# Fitting a minibinder to a putative restriction endonuclease

The target is a putative restriction endonuclease domain-containing protein from Nocardiopsaceae, possibly just one domain of it. Its site combines an N-terminal helical stretch, a proline-rich loop, exposed strands and a loop from much later in the chain.

Target sequence: MSTPVSAAEHDLAALADHLDPPEGYRVEIIAANLVVSPTPVGPRIKIASRLQYALRDVLTPDLEIAQTATLVIPHTGERYVPDLVVLPETLLDEHIWKFPATQALLAVEITSPGNAETDRVKKPRGYALGEVPAYLLIDTEHGRWTLFEEPERGVYQRQTQVNTGAKLLLPHPFTGPVDTARIV

Starting minibinder, 93 residues: MLERAVMVNEKGEPEVLMERSEGGFSRKAFKPPRMTEDGELEIVVPLDEKGRLKLLLIVPKLEPGEVIELRLNENNILAIAIMPKEEFEKLIQ

The predicted pose of the binder on its target:
């Protein structure tokens, strides 16, 4: 465990809030780093779009799917921009762009070259610390979907893996499985 | 790959502690860090090898003894950390 950042007098959140990234870039705070990275390109966007339609069929009316939303992880102050997030519908009526991770029901990350370690290792820990009930990782390189569930003190206690083509069962409050065959 | 580590020295001037590049990045893409009129550290970070896309980073008052480290990988992912100089020195040994 590192020394508290307050001794350093610099706050990555303050830096992020005053940053003006160039068009086509996004900003995250992952562990002790401010991370500026390119936005997803077409193939990743297509997967996210297809998944959004599939998820719509299994949502209850009180939930909504967002892209581009920033989730804030409590206690660490990390900020993640998942490919998709499921949030209470009414929360998306608020004129805010940073949403508490504790309000999210599902976060989805789609891998791309260069960020697979982050998605497989750092983000599961962060989303679990945020008490996000389900984290879905779509590993396009290996054709594998991993659903992390049951967060407990920064560790997901349950993982379910399926190959692309199978049906993936989502936890409550989702009303049915997602058919992965037409998404990748 | 591009790496830089910058601090503000006792004279209030930017000091480059480490600078490393691999691949196609031009040495001319590295601009010296400078101080704004408000005393904040300004760093220009190239985001492509030709320097046509760049990030202007304004670091709110960097405390004496703090180092800002920037690391750009081959997938154009830029990671920025702030740490005590002592911690940075241990990392590079």

At the outset, binder Leu78 and Ile80 form backbone hydrogen bonds with target Val36 and Leu34, pairing strand with strand. Each mutant is made by editing the best binder so far, called the incumbent. Every structure here, and every rise, fall or tie in binding, is computed rather than measured.

## The pairing strand and its surroundings

Is the L62Q+N76V mutant predicted to bind the target more strongly? No, it appears to bind more weakly. In the incumbent, binder Leu62 rests against target His10, and binder Asn76 meets target Pro38. The edits make one nonpolar position polar and one polar position nonpolar. The mutant cannot be placed reliably on the target, so its contacts are unknown.

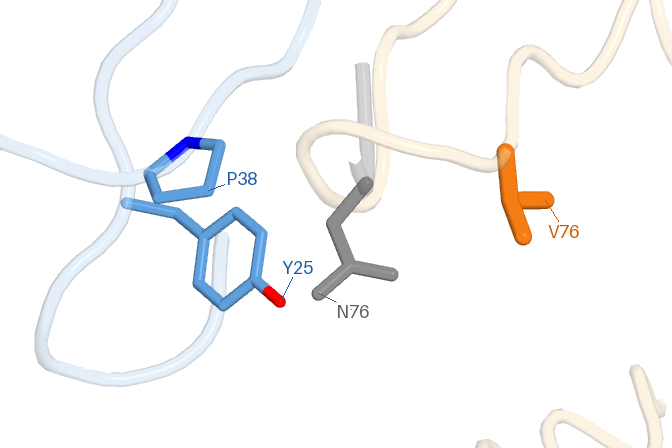
N76V near target Tyr25 and Pro38, overlaid on the earlier pose, with the old side chain gray, the new one orange and target residues blue. Here and below, any dashes link polar atoms that lie close in one sampled model; the text counts only contacts that most of the models share.

How does predicted binding shift, if at all, with E63S+L78Y? It shifts downward. Serine removes the negative charge that binder Glu63 holds near target Glu9, while tyrosine enlarges the binder residue paired with target Val36. The ring may disturb that pairing, but there is no dependable bound structure to confirm it.

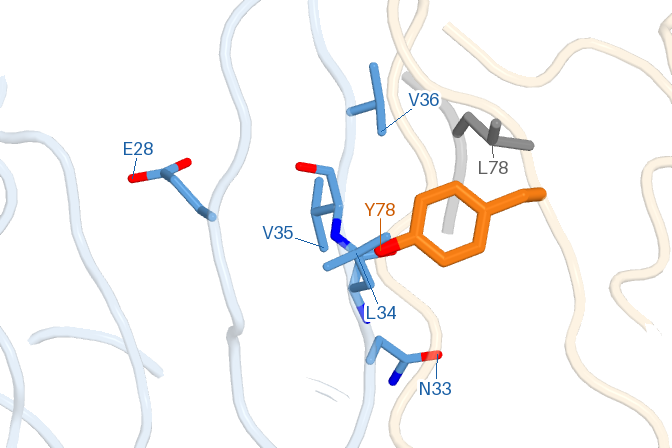
L78Y overlaid on the earlier pose, beside target Glu28 and Asn33 through Val36.

Is L62S+N75W expected to be at least as good as the incumbent? No, it falls short. Binder loop residues Leu62 and Asn75 originally touch target His10 and Gly114, respectively, and the mutant's placement is uncertain. Both polar replacements of Leu62 fare poorly, which could reflect lost packing, although each comes with a second edit.

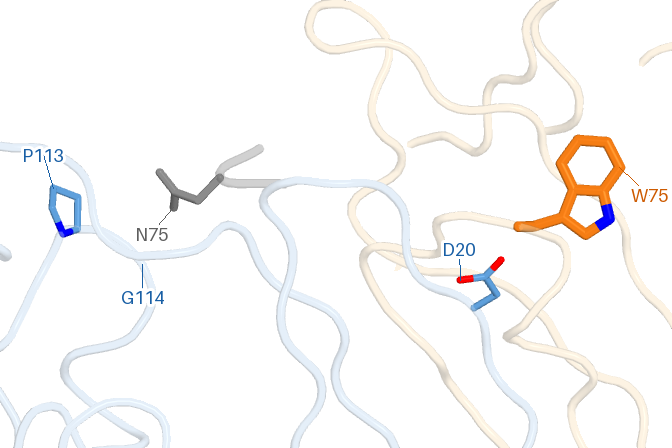
N75W overlaid on the earlier pose, with target Asp20, Pro113 and Gly114.

After L55F+I82K, does modelled binding go down? Yes, it drops. Binder Leu55 lies against target Leu19 in the incumbent, and binder Ile82 against target His10. A bulkier ring or a new charge could upset these contacts, but no trustworthy pose emerges to tell the possibilities apart.

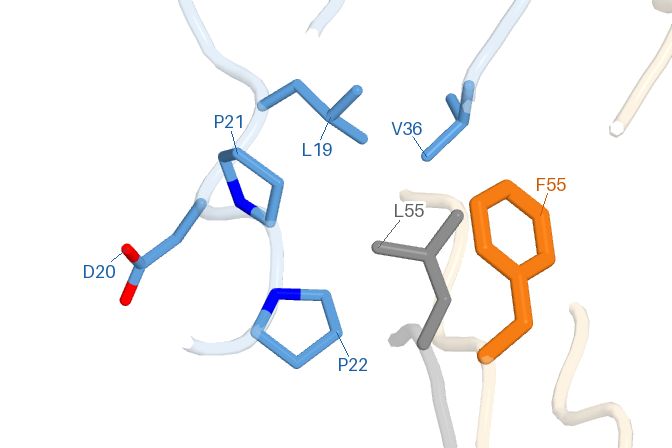
L55F overlaid on the earlier pose, with target Leu19 through Pro22 and Val36.

Is E66S+A79T predicted to be a worse binder than the incumbent? Yes, it is. Binder Glu66 hydrogen-bonds to target His10, which serine may be too short to reach. Threonine adds a branch where binder Ala79 meets target Asn33. With the mutant's binding mode unresolved, either edit could be responsible.

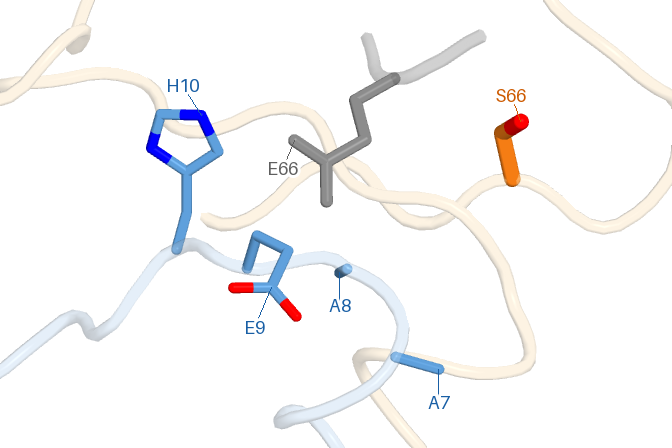
E66S overlaid on the earlier pose, near target Ala7 through His10.

## Around the target's helix and proline-rich loop

Is L47K+L56G predicted to bind more strongly? No, it appears weaker. Binder Leu47 nestles against target Pro22 and Tyr25, rings that suit a nonpolar partner. Binder Leu56 has no steady target contact here, but glycine tends to destabilize strands. Lost packing and a looser fold are both conjectures, since the mutant has no reliable pose.

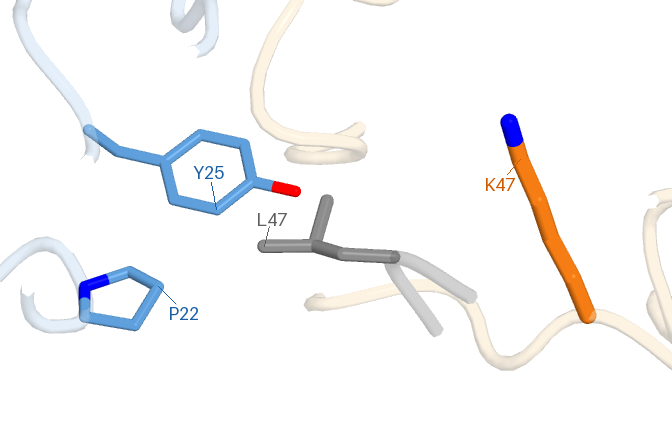
L47K overlaid on the earlier pose, beside target Pro22 and Tyr25.

Which way, if any, does computed binding move with L55K+E63K? It moves sharply upward, and this mutant becomes the incumbent. Binder Leu55 gives up its contact with target Leu19, and Lys55 finds no steady partner. Binder Glu63, close to the like-charged target Glu9, becomes a lysine that grazes target Asp11.

Relief of repulsion near this acidic stretch is a plausible contributor. However, E63S+L78Y removes the same charge without a gain, so either its tyrosine masks the benefit or the lysines supply something more. Neither edit can be credited alone.

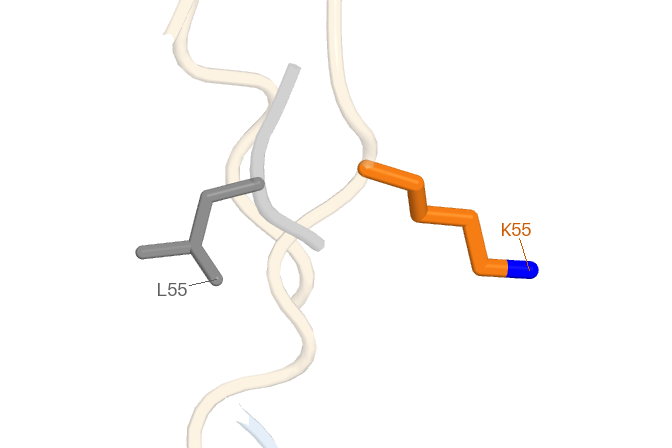
L55K with the old binder overlaid on the new pose, and no target residue near enough to draw.

Does A81S at least match the incumbent in predicted binding? Yes, it surpasses it, and the edit is carried forward. Binder position 81, on the pairing strand, only brushes target Ala32 and Asn33 as either alanine or serine, so local contacts do not explain the gain. Elsewhere, binder Lys54 gains contact with target Pro22. This incumbent engages the target through binder Lys54, Leu56 and Ile58, whereas the starting design uses their neighbors Leu53, Leu55 and Leu57.

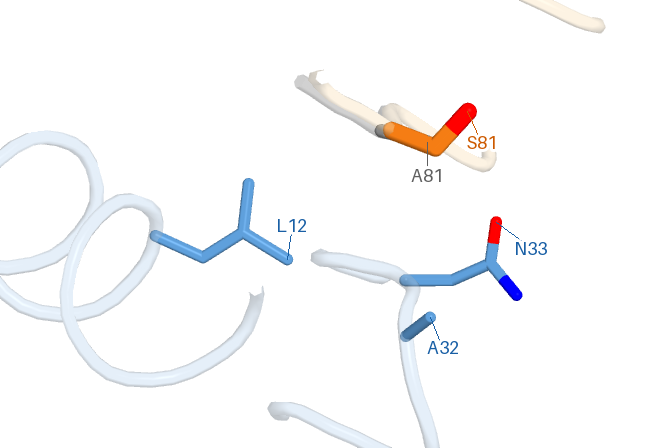
A81S with target Leu12, Ala32 and Asn33.

Does predicted binding fall after K63R? No, it stays level, and the incumbent keeps lysine. The faint contact between binder Lys63 and target Asp11 disappears, and arginine makes no lasting one. This suggests that the position does not depend on a particular salt bridge.

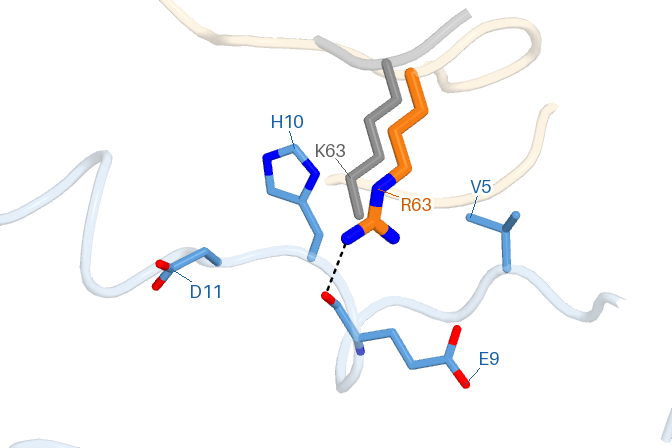
K63R with target Val5, Glu9, His10 and Asp11.

Is the binder expected to be worse after P60V? No, it is about the same, and the edit is not kept. Binder Pro60 skims target Leu15 from a loop, while valine has no consistent contact. Packing between binder Leu78 and target Val36 also lapses, at no evident net cost.

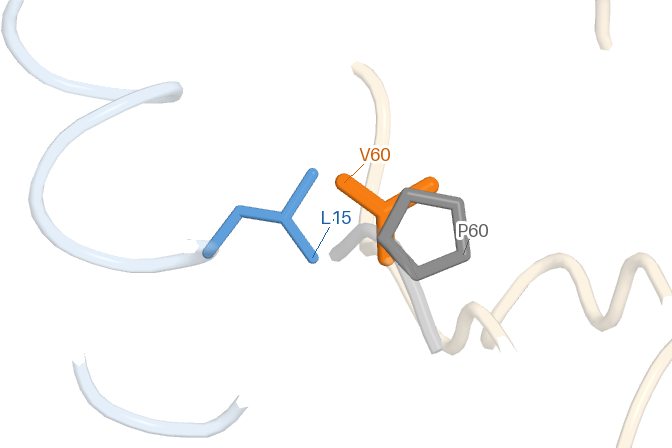
P60V near target Leu15.

## The surface around target Tyr25 and Val36

Is K54I+L78F predicted to strengthen binding? No, it appears to weaken it greatly. Binder Ile54 still touches target Pro22 but loses the hydrogen bond from Lys54 to the backbone of target Glu23. Binder Phe78 keeps both backbone pairing and packing with target Val36.

Nearby, binder Leu56 loses target Leu19 and Val36, and binder Ile58 loses target Leu15. Binder Val59 and Pro60 instead meet target His18 and Ala14. The missing hydrogen bond, the larger ring or both may push the interface into a poorer fit.

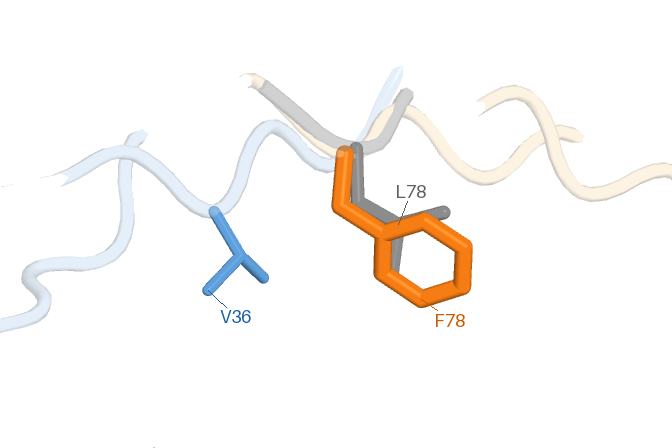
L78F beside target Val36.

What happens to modelled binding with L47W+N76S? It shifts far downward. In the incumbent, binder Leu47 contacts target Pro22 and Tyr25, while binder Asn76 contacts target Tyr25 and Pro38. Tryptophan may crowd this patch and serine may underfill it, but the mutant cannot be positioned with confidence.

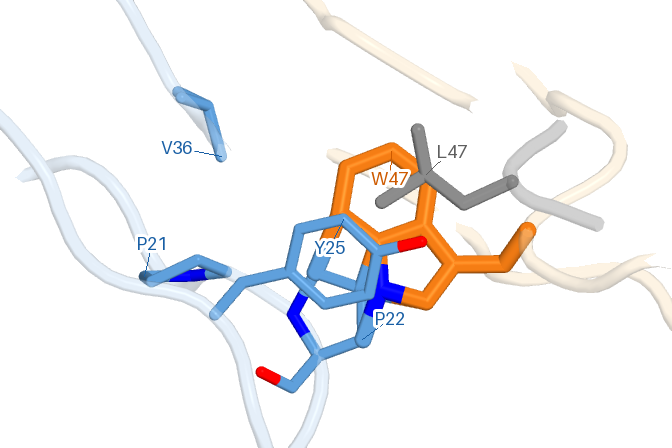
L47W with target Pro21, Pro22, Tyr25 and Val36.

Does E66Y+N76I clear the bar set by the incumbent? No, its predicted binding falls short. Binder Glu66, now near the like-charged target Asp11, becomes a tyrosine lying against target His10. Binder Ile76 retains target Tyr25 but loses Pro38.

Binder Lys55 gains a hydrogen bond to the backbone of target Asp20 and replaces binder Lys54 against target Pro22. Binder Leu56 again loses target Leu19 and Val36, which may outweigh the new contacts.

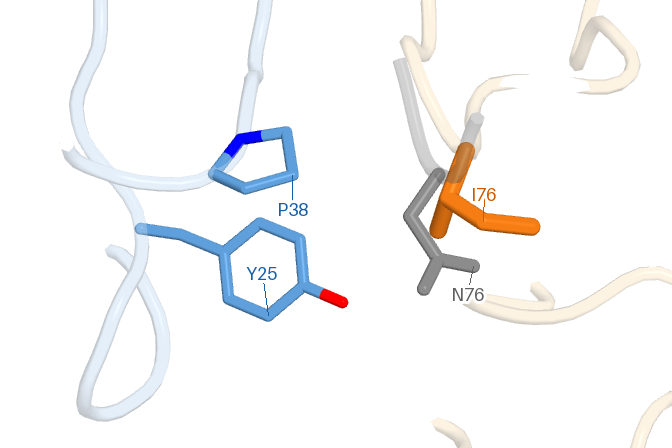
N76I with target Tyr25 and Pro38.

After S21E+N76D, does computed binding decline? No, it holds level, and the incumbent stands. Binder position 21 has no steady target contact either way. Binder Asp76, similar in shape to asparagine, preserves contact with target Tyr25 and Pro38 and adds a hydrogen bond to Tyr25. Binder Glu49 also gains packing and a backbone hydrogen bond with that tyrosine. The cost of stripping water from charged groups may offset these additions.

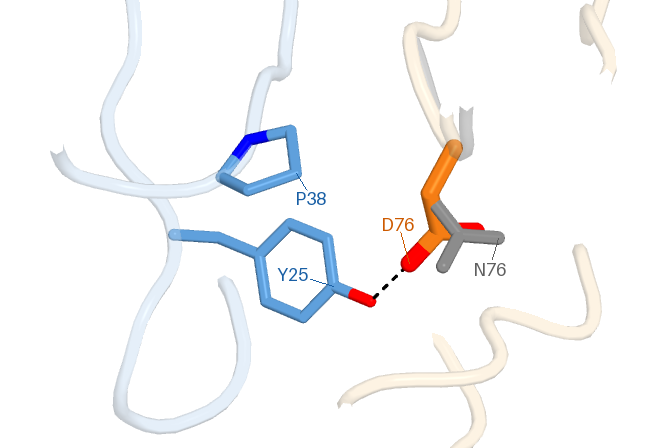
N76D with target Tyr25 and Pro38.

Is L47P+D48N predicted to bind worse than the incumbent? Yes, it comes out worse. Binder Pro47 loses the leucine's contacts with target Pro22 and Tyr25, and binder Asn48 loses the aspartate's light touch on that tyrosine. Binder Leu56 also parts from target Val36. Proline lacks a backbone NH and may distort the strand, though the edits are not tested separately.

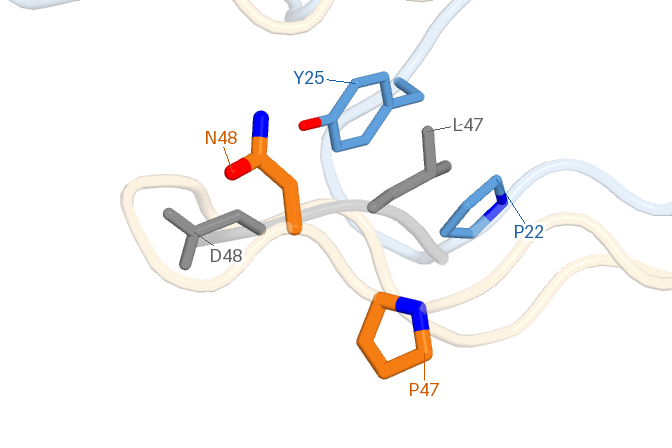
L47P+D48N beside target Pro22 and Tyr25.

## The whole interface

The best design carries L55K+E63K+A81S. It is predicted to bind far better than the start, with a confidently modelled interface.

Final sequence: MLERAVMVNEKGEPEVLMERSEGGFSRKAFKPPRMTEDGELEIVVPLDEKGRLKKLLIVPKLKPGEVIELRLNENNILAISIMPKEEFEKLIQ

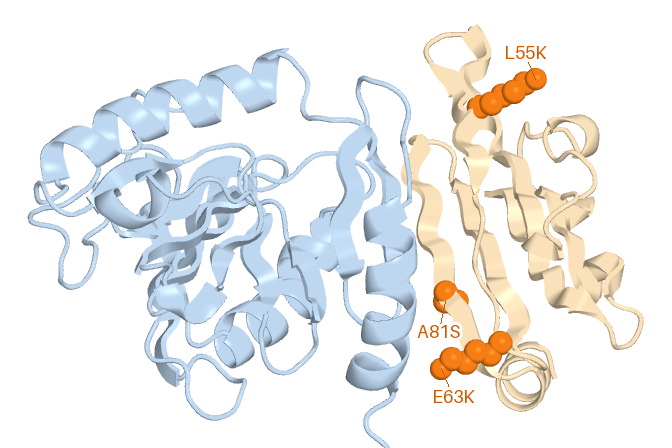
The final complex, with the target pale blue, the binder pale orange and the side chains changed by L55K+E63K+A81S as orange spheres.

The predictions favor a binder strand that pairs with target Val36 and Leu34 through Leu78 and Ile80, supported by medium-sized nonpolar side chains. Binder Leu47 covers target Pro22 and Tyr25, while binder Leu56 spans target Leu19, Pro21, Pro22 and Val36. Binder Ile58 and Ile82 meet the target helix at Leu15 and Leu12.

Among the binder's polar positions, they favor Lys54, which reaches the backbone of target Glu23, along with serine at 81 and asparagine or aspartate at 76. Lysine at 55 is favored together with lysine or arginine at 63, near the target's acidic stretch.

They argue against aromatic rings at binder position 78, against lysine, tryptophan or proline at 47, and against valine, isoleucine or serine at 76, though all these warnings come from paired edits. Above all, they favor keeping binder Leu56 seated, since new contacts elsewhere do not rescue the mutants that dislodge it.